Shaping a nanobody against a bacterial response regulator

A phenylalanine sits on a helix near the end of our target, a response regulator transcription factor from Enterobacterales. Its aromatic ring belongs to a site that mixes oily side chains, short loops and a few charges, and here we compare a series of nanobody variants aimed at that site.

The target sequence is: MNKPKQKNKLRLGVSDESPFIFYSIQNILVKEFSELDIISYPVEADHLLSVIREDMPDILITDFCFNFERNDVNGVKKIEQIHKKNPDLKTIIFTAQNSQAILKSILQIPVNAIVHKRDDIRDLVKAFNWVCSSNTGIYYSEQMKNLMLSAPADPAQTLLSPSEVEVIRLFAIGYSLMEIAKARKRSISTVATQKYNAMRKLQLQSNTDLIKYVFAQELI

The starting nanobody is: QWQLVESGGGLVQAGGSLRLSCTASGFTFSTATMGWYRQTAGNEREWVATIIGDGVIVAADSVKGRFTISRDNAKNTVYLQMNSLKPEDTAVYYCAAIRLVGGRLRAYWGQGTPVTVSS

The predicted pose of the binder on its target:
């Protein structure tokens, strides 16, 4: 007569480009959870999906960001693909993203926690506990609560689309409209319109004012 | 492998000046957007100033007119000239390089240099 299988270690996948992020997560979580197996996963979406299919974790910690090669405005398509193919996979978003518009696009996907990389690492421990405890709803780290659940510090920012935010972010770090158009696989006129619309919605008159807005509002 | 090394921090009296330096290696400096950030104990890291590869400069309102960011591409160095210092400017100051690498926006951080402004 077969005995019920004993509870195995929880399997945690970590998809982040920084090996320091991986080792920091490993160090803090192994101290808090003795029955945890932590695996480093690829960052690139197709490779990540392939690895998940062959070796699915119980929980995935992942970042997201703009992907030129996929024309993925803010990395949201990566998260959509992961969830679509793995609907039971529990997901913790671990990101430095500050844009409410981009972060709210993630909320169309049933993620389980969102933790800001600038928060205390102990918030990641709390998020992991939240996810392991079968809670309903989304855990937000402290800075993420301020970004997601509070009124925005600048209400004008709520008018920007994800595409508009990404165009002005790239512009603010010195990319020309031509370079942005090439990277986004769009016409220069489309990118120029997106920048113009962002400036109009923000009531900004100059490129310098736009660049200052991007840095002052921490959209980078 | 990239590296950012800050220097020039220290103790200074209110009204004084300091010049911070940040020397970069391991990436193409002349095209990188460079910035300074600061952090006080128990608070979020705060943006101070940015210089973009073509020389455009922006600074936070709290330091405008007092702090000046500049770069010397021949020395792979970015500077923050801090004048008319106030006790509120007391923080650890961090150099940052911001680049789009492999389709991703990435920030490279130095380890920081402490600045203390006594009243």
């Amino acid at each position: 007569m077969n005995k019920p299988k004993q509870k195995n270690k929880l399997r945690l996948g970590v998809s982040d480009e920084s090996p320091f992020i991986f080792y920091s997560i490993q160090n803090i979580l192994v101290k808090e959870f003795s029955e945890l197996d932590i695996i480093s996963y690829p960052v690139e979406a197709d490779h990540l999906l392939s690895v998940i299919r062959e070796d699915m974790p119980d929980i995935l910690i992942t970042d997201f960001c703009f992907n030129f090669e996929r024309n993925d405005v803010n990395g949201v398509k990566k998260i959509e693909q992961i969830h679509k193919k793995n609907p039971d996979l529990k997901t913790i978003i671990f990101t430095a993203q500050n844009s409410q518009a981009i972060l709210k696009s993630i909320l169309q996907i049933p993620v389980n926690a969102i933790v800001h990389k600038r928060d205390d690492i102990r918030d990641l421990v709390k998020a992991f506990n939240w996810v392991c405890s079968s809670n309903t709803g989304i855990y937000y780290s402290e800075q993420m609560k301020n970004l997601m659940l509070s009124a925005p510090a600048d209400p004008a920012q709520t008018l920007l689309s994800p595409s508009e935010v990404e165009v002005i972010r790239l512009f603010a770090i010195g990319y020309s409209l031509m370079e942005i158009a090439k990277a986004r696989k769009r016409s220069i006129s489309t990118v120029a319109t997106q920048k113009y619309n962002a400036m109009r919605k923000l009531q900004l008159q100059s490129n310098t004012d736009l660049i200052k807005y991007v840095f002052a509002q921490e959209l980078i | 492998q990239w590296q950012l090394v800050e220097s020039g921090g220290g103790l200074v009296q209110a009204g004084g000046s300091l010049r911070l330096s940040c020397t970069a290696s391991g990436f193409t400096f002349s095209t990188a957007t460079m910035g300074w950030y600061r952090q006080t104990a128990g608070n979020e890291r705060e943006w101070v100033a940015t210089i973009i590869g073509d020389g455009v400069i922006v600074a936070a309102d709290s330091v405008k007119g007092r702090f000046t960011i500049s770069r010397d591409n021949a020395k792979n160095t970015v500077y923050l000239q801090m004048n008319s210092l106030k006790p509120e400017d007391t923080a650890v100051y961090y150099c940052a390089a911001i680049r789009l690498v492999g389709g991703r926006l990435r920030a490279y951080w130095g380890q920081g240099t402490p600045v203390t402004v006594s009243s």

Every structure and binding verdict here comes from computation, not experiment. Residues are numbered sequentially along each chain, not by an antibody scheme.

At the start, the binder's framework residue W47 and its CDR2 residues T50, I52 and V58 cover the target helix carrying I211, K212, F215 and A216. Binder D61 forms a salt bridge with K212, and T33 in CDR1 hydrogen bonds to the backbone of target I173. CDR3 stretches from F215 across to target E17. Each step is compared with the parent, meaning the best design so far, and only improvements are carried forward.

Does T50Y weaken binding? Yes, the prediction is far worse. In the parent, this CDR2 threonine rests against target F215. With tyrosine, the binder cannot be placed reliably, so there are no new contacts to inspect. The ring may be too bulky for the space, and T50 stays.

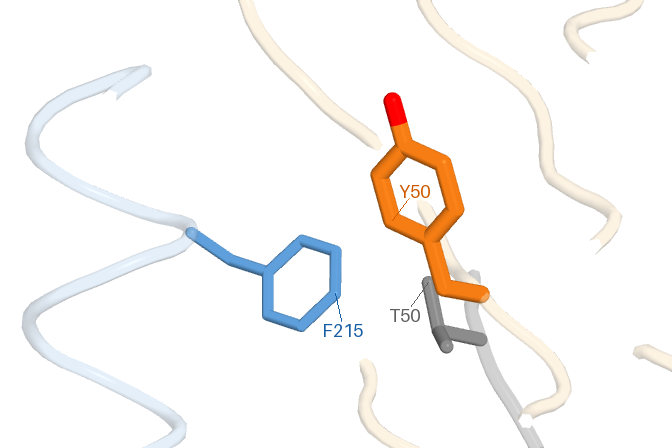
T50Y, with the old side chain in gray, the new one in orange and target F215 in blue. The close-ups each come from a single predicted structure, whose polar contacts are dashed; only those that persist from model to model count as bonds in the text.

Following R104K, how does the binder compare with the parent? It is predicted to bind comparably. The CDR3 arginine forms a salt bridge with target E17 and touches C65, but also lies near the positive charge of target K78. Lysine finds no lasting partner, and the pose shifts. Losing an attraction and a repulsion together may roughly cancel out. The parent keeps R104.

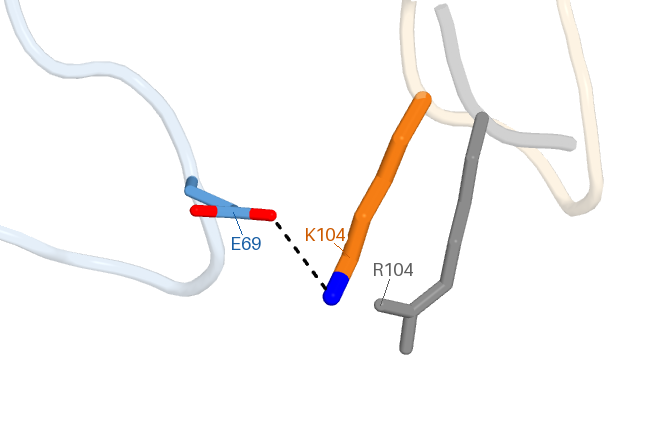
R104K near target E69, with the old binder laid onto the new pose.

Imagine a binder that differs from the parent only by V58E and R104K. How would its affinity compare? It is expected to be much lower, and no trustworthy pose emerges. V58 in CDR2 normally lies against target I211 and K212. Since R104K alone changes little, suspicion falls on the glutamate or on the combination. A negative charge might seem to suit K212, but burying it beside I211 could cost more than it returns. Neither substitution is kept.

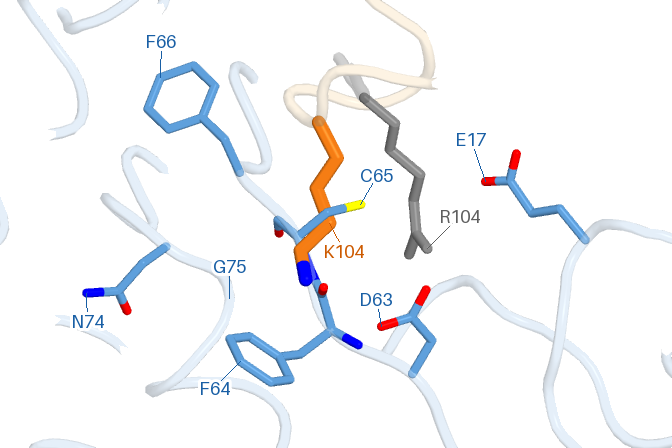
R104K in the double variant, laid onto the parent's pose, with target residues including E17, D63, C65 and F66.

Tighter or looser binding after I52L? Tighter, in the model. The CDR2 isoleucine touches target I211, while leucine reaches G174 as well. Elsewhere, the backbone of binder L100 gains a hydrogen bond to target Y175. Leucine is the same size as isoleucine but branches farther from the backbone, which may help it span the gap between helix and loop. This variant becomes the parent.

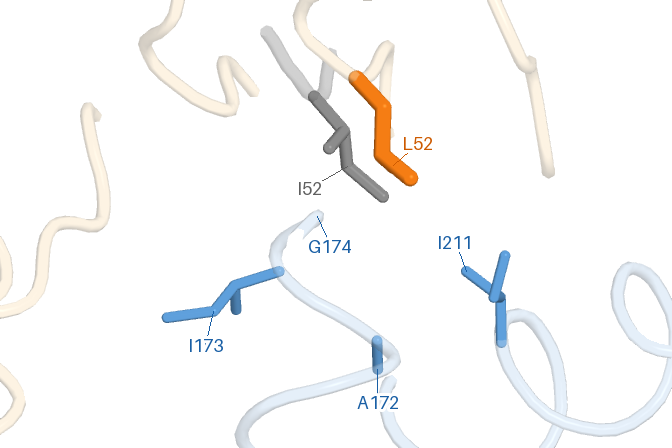
I52L among target A172, I173, G174 and I211.

Does L105I weaken binding? No, it is predicted to strengthen it. In the current parent, this CDR3 leucine meets target L170 and I173. Isoleucine keeps both and adds R169, whose long side chain offers nonpolar surface below its charged tip. Moving the branch seems to improve the fit along this helix, and I105 joins L52 in the parent.

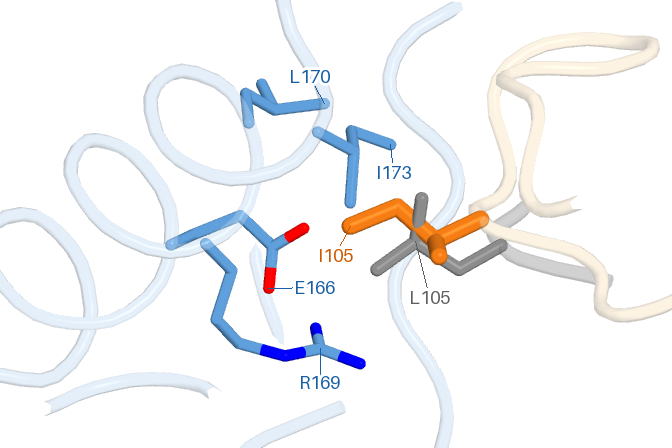
L105I beside target E166, R169, L170 and I173.

With G53F and D54T together, how does the binder compare with the parent? It is predicted to bind better. Neither original CDR2 residue holds a steady contact. Now F53 lies across target I173, G174 and Y175, and T54 meets G174. Binder L52 also gains A172 and I173, although the hydrogen bond from L100 to Y175 disappears.

Target G174 has no side chain, so it plausibly leaves a flat place for a ring to settle. Both substitutions are carried forward, and this step cannot divide the credit between them.

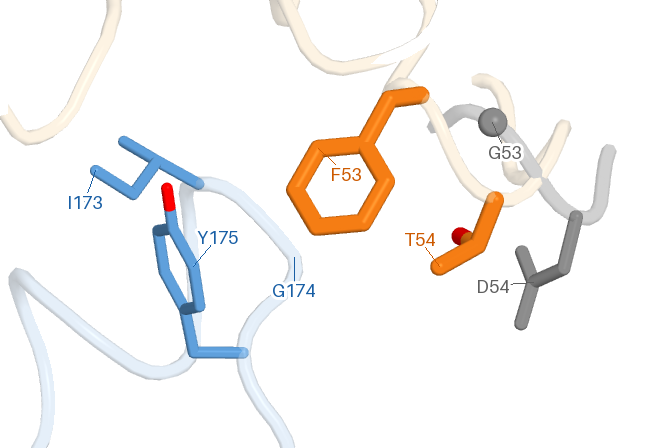
G53F and D54T with target I173, G174 and Y175.

Suppose the only change to this new parent is T50F. How would affinity compare? The computed affinity is lower. Phenylalanine touches target F215 just as threonine does, and binder V58 now reaches F215 too, but L52 loses target A172. The larger side chain may nudge CDR2 out of its seat, so the parent is unchanged.

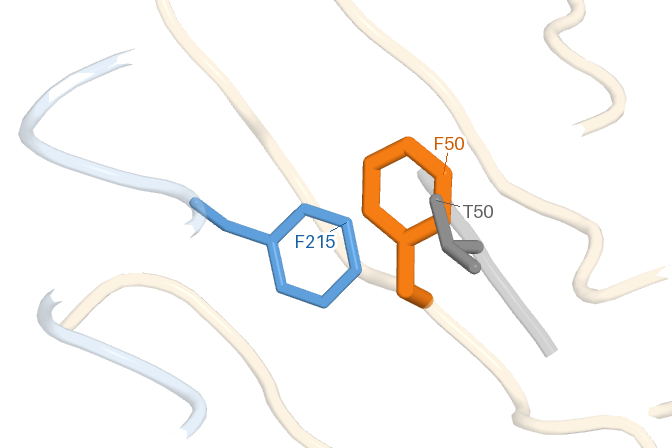
T50F next to target F215.

Is binding tighter or looser after L52F and L100V? Much looser, by prediction, with no dependable pose. In the parent, L52 nestles among target A172, I173, G174 and I211, while L100 in CDR3 covers L170 and Y175. A ring could crowd the first spot and a shorter side chain could fall short of the second, but this pair alone cannot separate those effects. Both leucines stay.

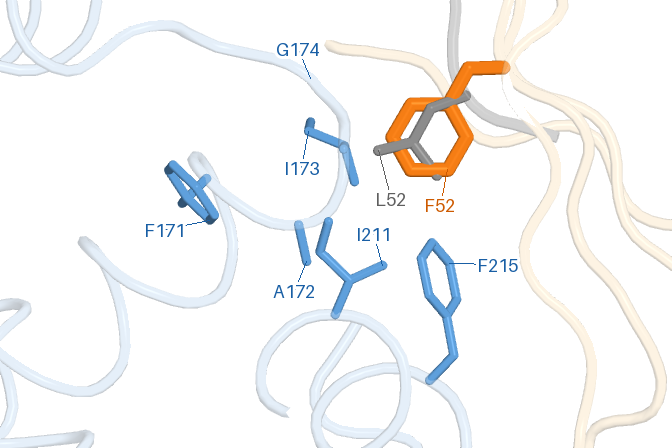
L52F from the paired substitution, with target F171, A172, I173, G174, I211 and F215.

Does R99I weaken binding? No, modelled binding looks unaffected. The CDR3 arginine only grazes target I173, and isoleucine makes no consistent contact. The position appears to contribute little to the interface, even though both its neighbours in the loop engage the target. The substitution is not carried forward.

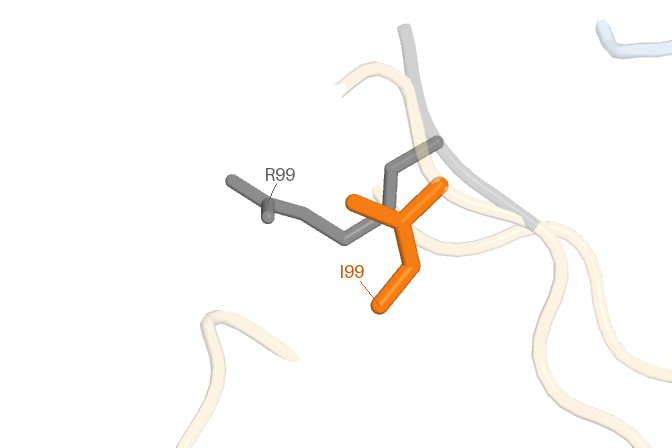
R99I, with no target residue close enough to be drawn.

Following T50L and F53N, how does the binder fare against the parent? It is predicted to bind far worse. L50 still meets target F215, but N53 only brushes I173 and G174 and no longer reaches Y175. Other contacts go too: binder L52 with A172, T54 with G174, and I98 with I220. A new backbone hydrogen bond from binder G102 to target N67 evidently does not compensate. Added bulk at 50 and lost ring surface at 53 may both contribute, and the pair is dropped.

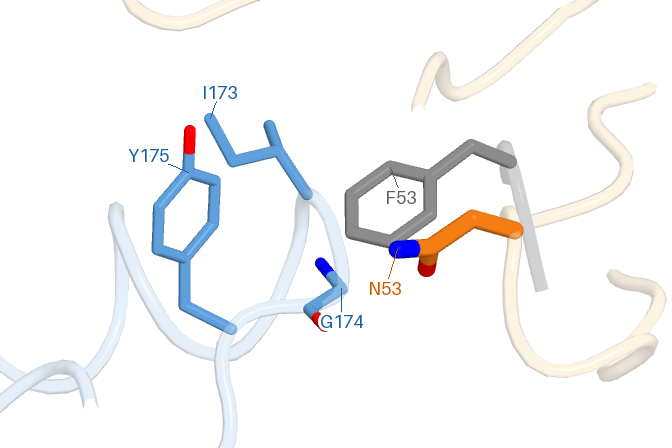
F53N beside target I173, G174 and Y175.

Picture the parent with just G102F and R106N. Where would its affinity fall? Below the parent's, according to the prediction. Position 102 in CDR3 has no stable target contact as either glycine or phenylalanine, and asparagine at 106 gives up only the arginine's faint touch on target E17. The contacts do not really explain this result. Neither substitution is retained.

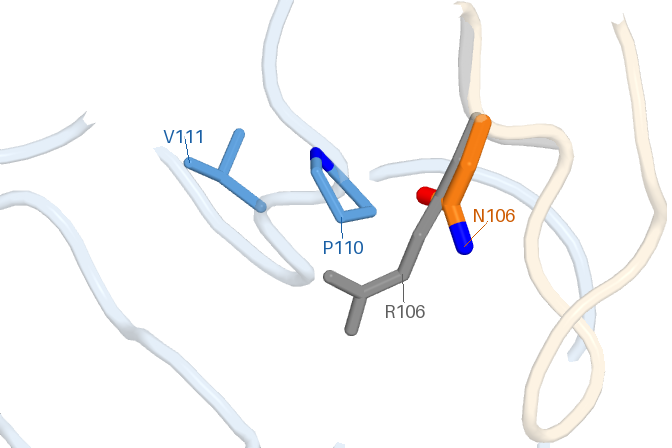
R106N with target P110 and V111, the old binder laid onto the new pose.

Tighter or looser with L52F alone? Far looser, the model says, and the binder again has no reliable placement. This substitution is therefore enough to cause a large predicted loss without L100V. The space that leucine occupies between target A172, I173, G174 and I211 probably cannot take a larger, rigid ring. L52 remains.

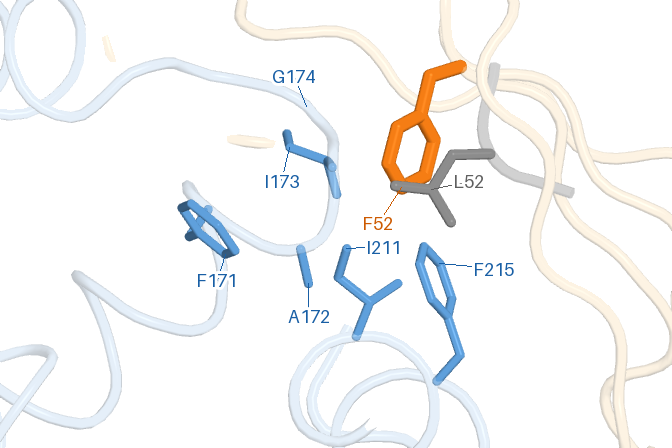
L52F alone, surrounded by target F171, A172, I173, G174, I211 and F215.

Does A59W weaken binding? No, the prediction is about the same. Alanine and tryptophan at this CDR2 position both just skim target K212. Elsewhere, binder R104 gains a contact with target E17, and binder K64 no longer sits near the like charge of K212, without a clear net benefit. Position 59 seems to lie at the rim, where there is room to spare. The parent keeps alanine.

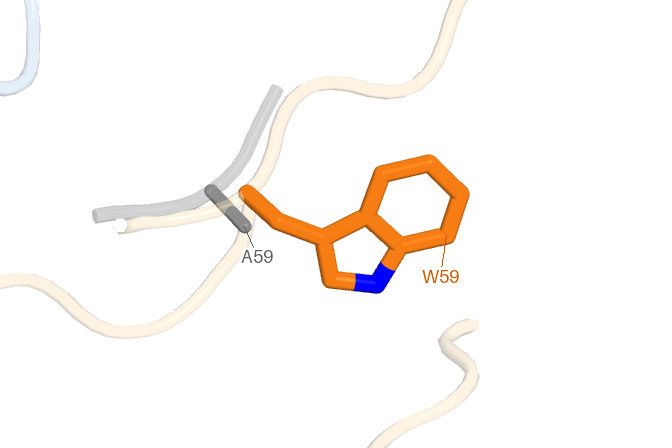
A59W, with no target residue near enough to show.

After T33L and L100G, how does binding compare with the parent's? It is predicted to be far worse, and the pose becomes uncertain. Leucine lacks the hydroxyl that lets T33 hydrogen bond to the backbone of target I173. Glycine at 100 removes the side chain that covers target L170 and Y175. Either loss could matter, and both substitutions are left behind.

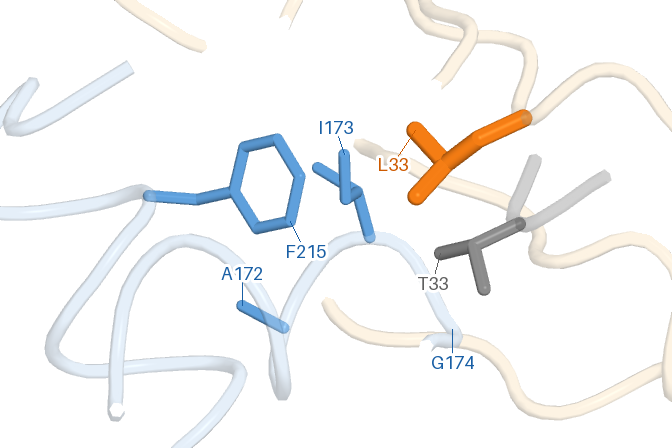
T33L with target A172, I173, G174 and F215.

Imagine changing the parent only by A59Y. How would affinity compare? It is expected to be roughly unchanged. Like alanine, tyrosine makes only glancing contact with target K212. Binder R104 adds a contact with target E17 and a salt bridge with D63, while binder K64 is no longer close to K212. As with tryptophan, a ring here appears to be tolerated without helping, so A59 stays.

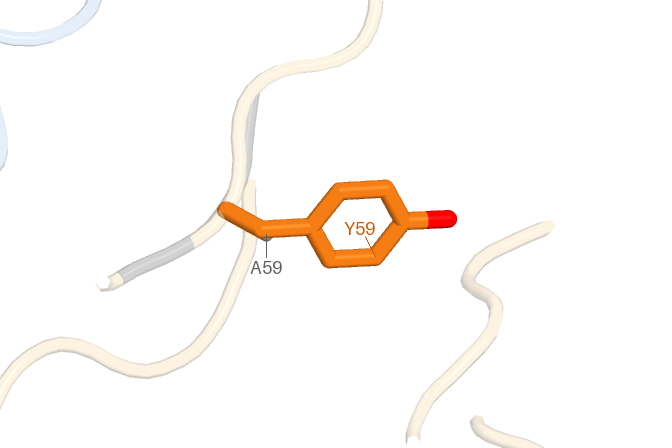
A59Y, with the old binder laid onto the new pose and no target residue close enough to be drawn.

Tighter or looser binding after T50H? Looser, as computed. Histidine keeps the contact with target F215, and binder V58 gains one with the same ring, as it does with T50F. Polar and nonpolar rings both fare worse than threonine here, which suggests that size or shape matters more than polarity. T50 is retained.

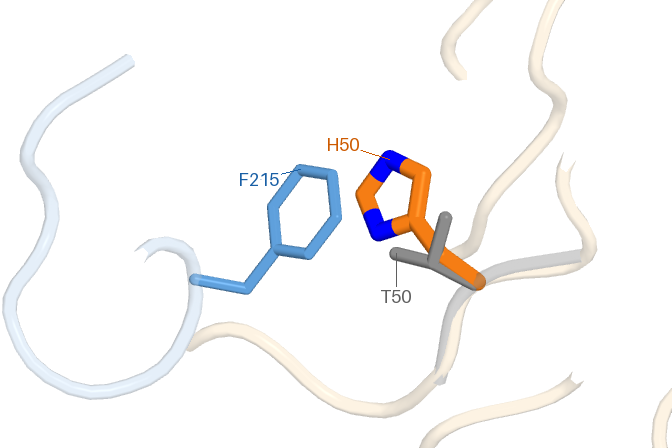
T50H beside target F215, with the old binder laid onto the new pose.

Do T50F and I98V together weaken binding? Yes, they are predicted to. F50 still touches target F215, but shortening I98 in CDR3 loses its own contact with that ring while keeping I173 and I220. Binder Y37 gains a hydrogen bond to the backbone of F215, and R104 gains a contact with target E17. One like-charge pairing, binder K64 with K212, gives way to another, binder R45 with target R118. Because T50F is already unfavorable alone, the effect of I98V remains unclear. Neither is kept.

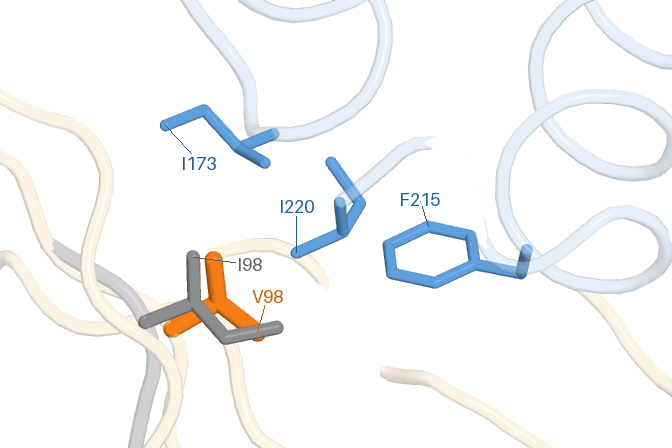
I98V with target I173, F215 and I220.

The best design overall carries I52L, G53F, D54T and L105I. Its predicted binding is far better than that of the start, and its interface is modelled with confidence.

Its sequence is: QWQLVESGGGLVQAGGSLRLSCTASGFTFSTATMGWYRQTAGNEREWVATILFTGVIVAADSVKGRFTISRDNAKNTVYLQMNSLKPEDTAVYYCAAIRLVGGRIRAYWGQGTPVTVSS

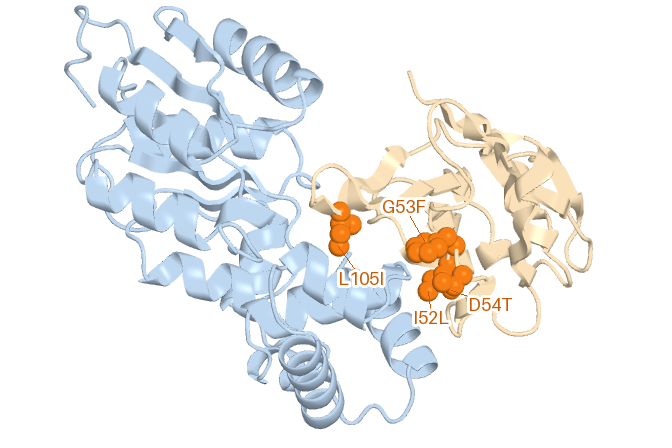
The whole final complex, with the target in pale blue, the binder in pale orange and the side chains that differ from the start as orange spheres.

The predictions favor a binder that fits mostly nonpolar side chains closely around two target patches, one from R169 to Y175 and the other from I211 to A216. On the first, they favor isoleucine at binder position 105 and the pairing of phenylalanine at 53 with threonine at 54, alongside L100 and the hydrogen bond from T33. Leucine at 52 and isoleucine at 98 bridge the patches, while W47, a small threonine at 50 and a nonpolar valine at 58 cover the second. Binder D61 and R104 add salt bridges to target K212 and E17, although lysine does about as well at 104 in the starting design.

The clearest things to avoid, by these predictions, are rings at 50 and phenylalanine at 52. Glutamate at 58, asparagine at 53, leucine at 33 or 50, smaller residues at 100, and G102F with R106N also look risky, though each is seen only in a paired substitution. Positions 59 and 99 accept the changes tried without benefit. Where the binder already sits close to this target, the predictions favor a better shape over a bigger side chain.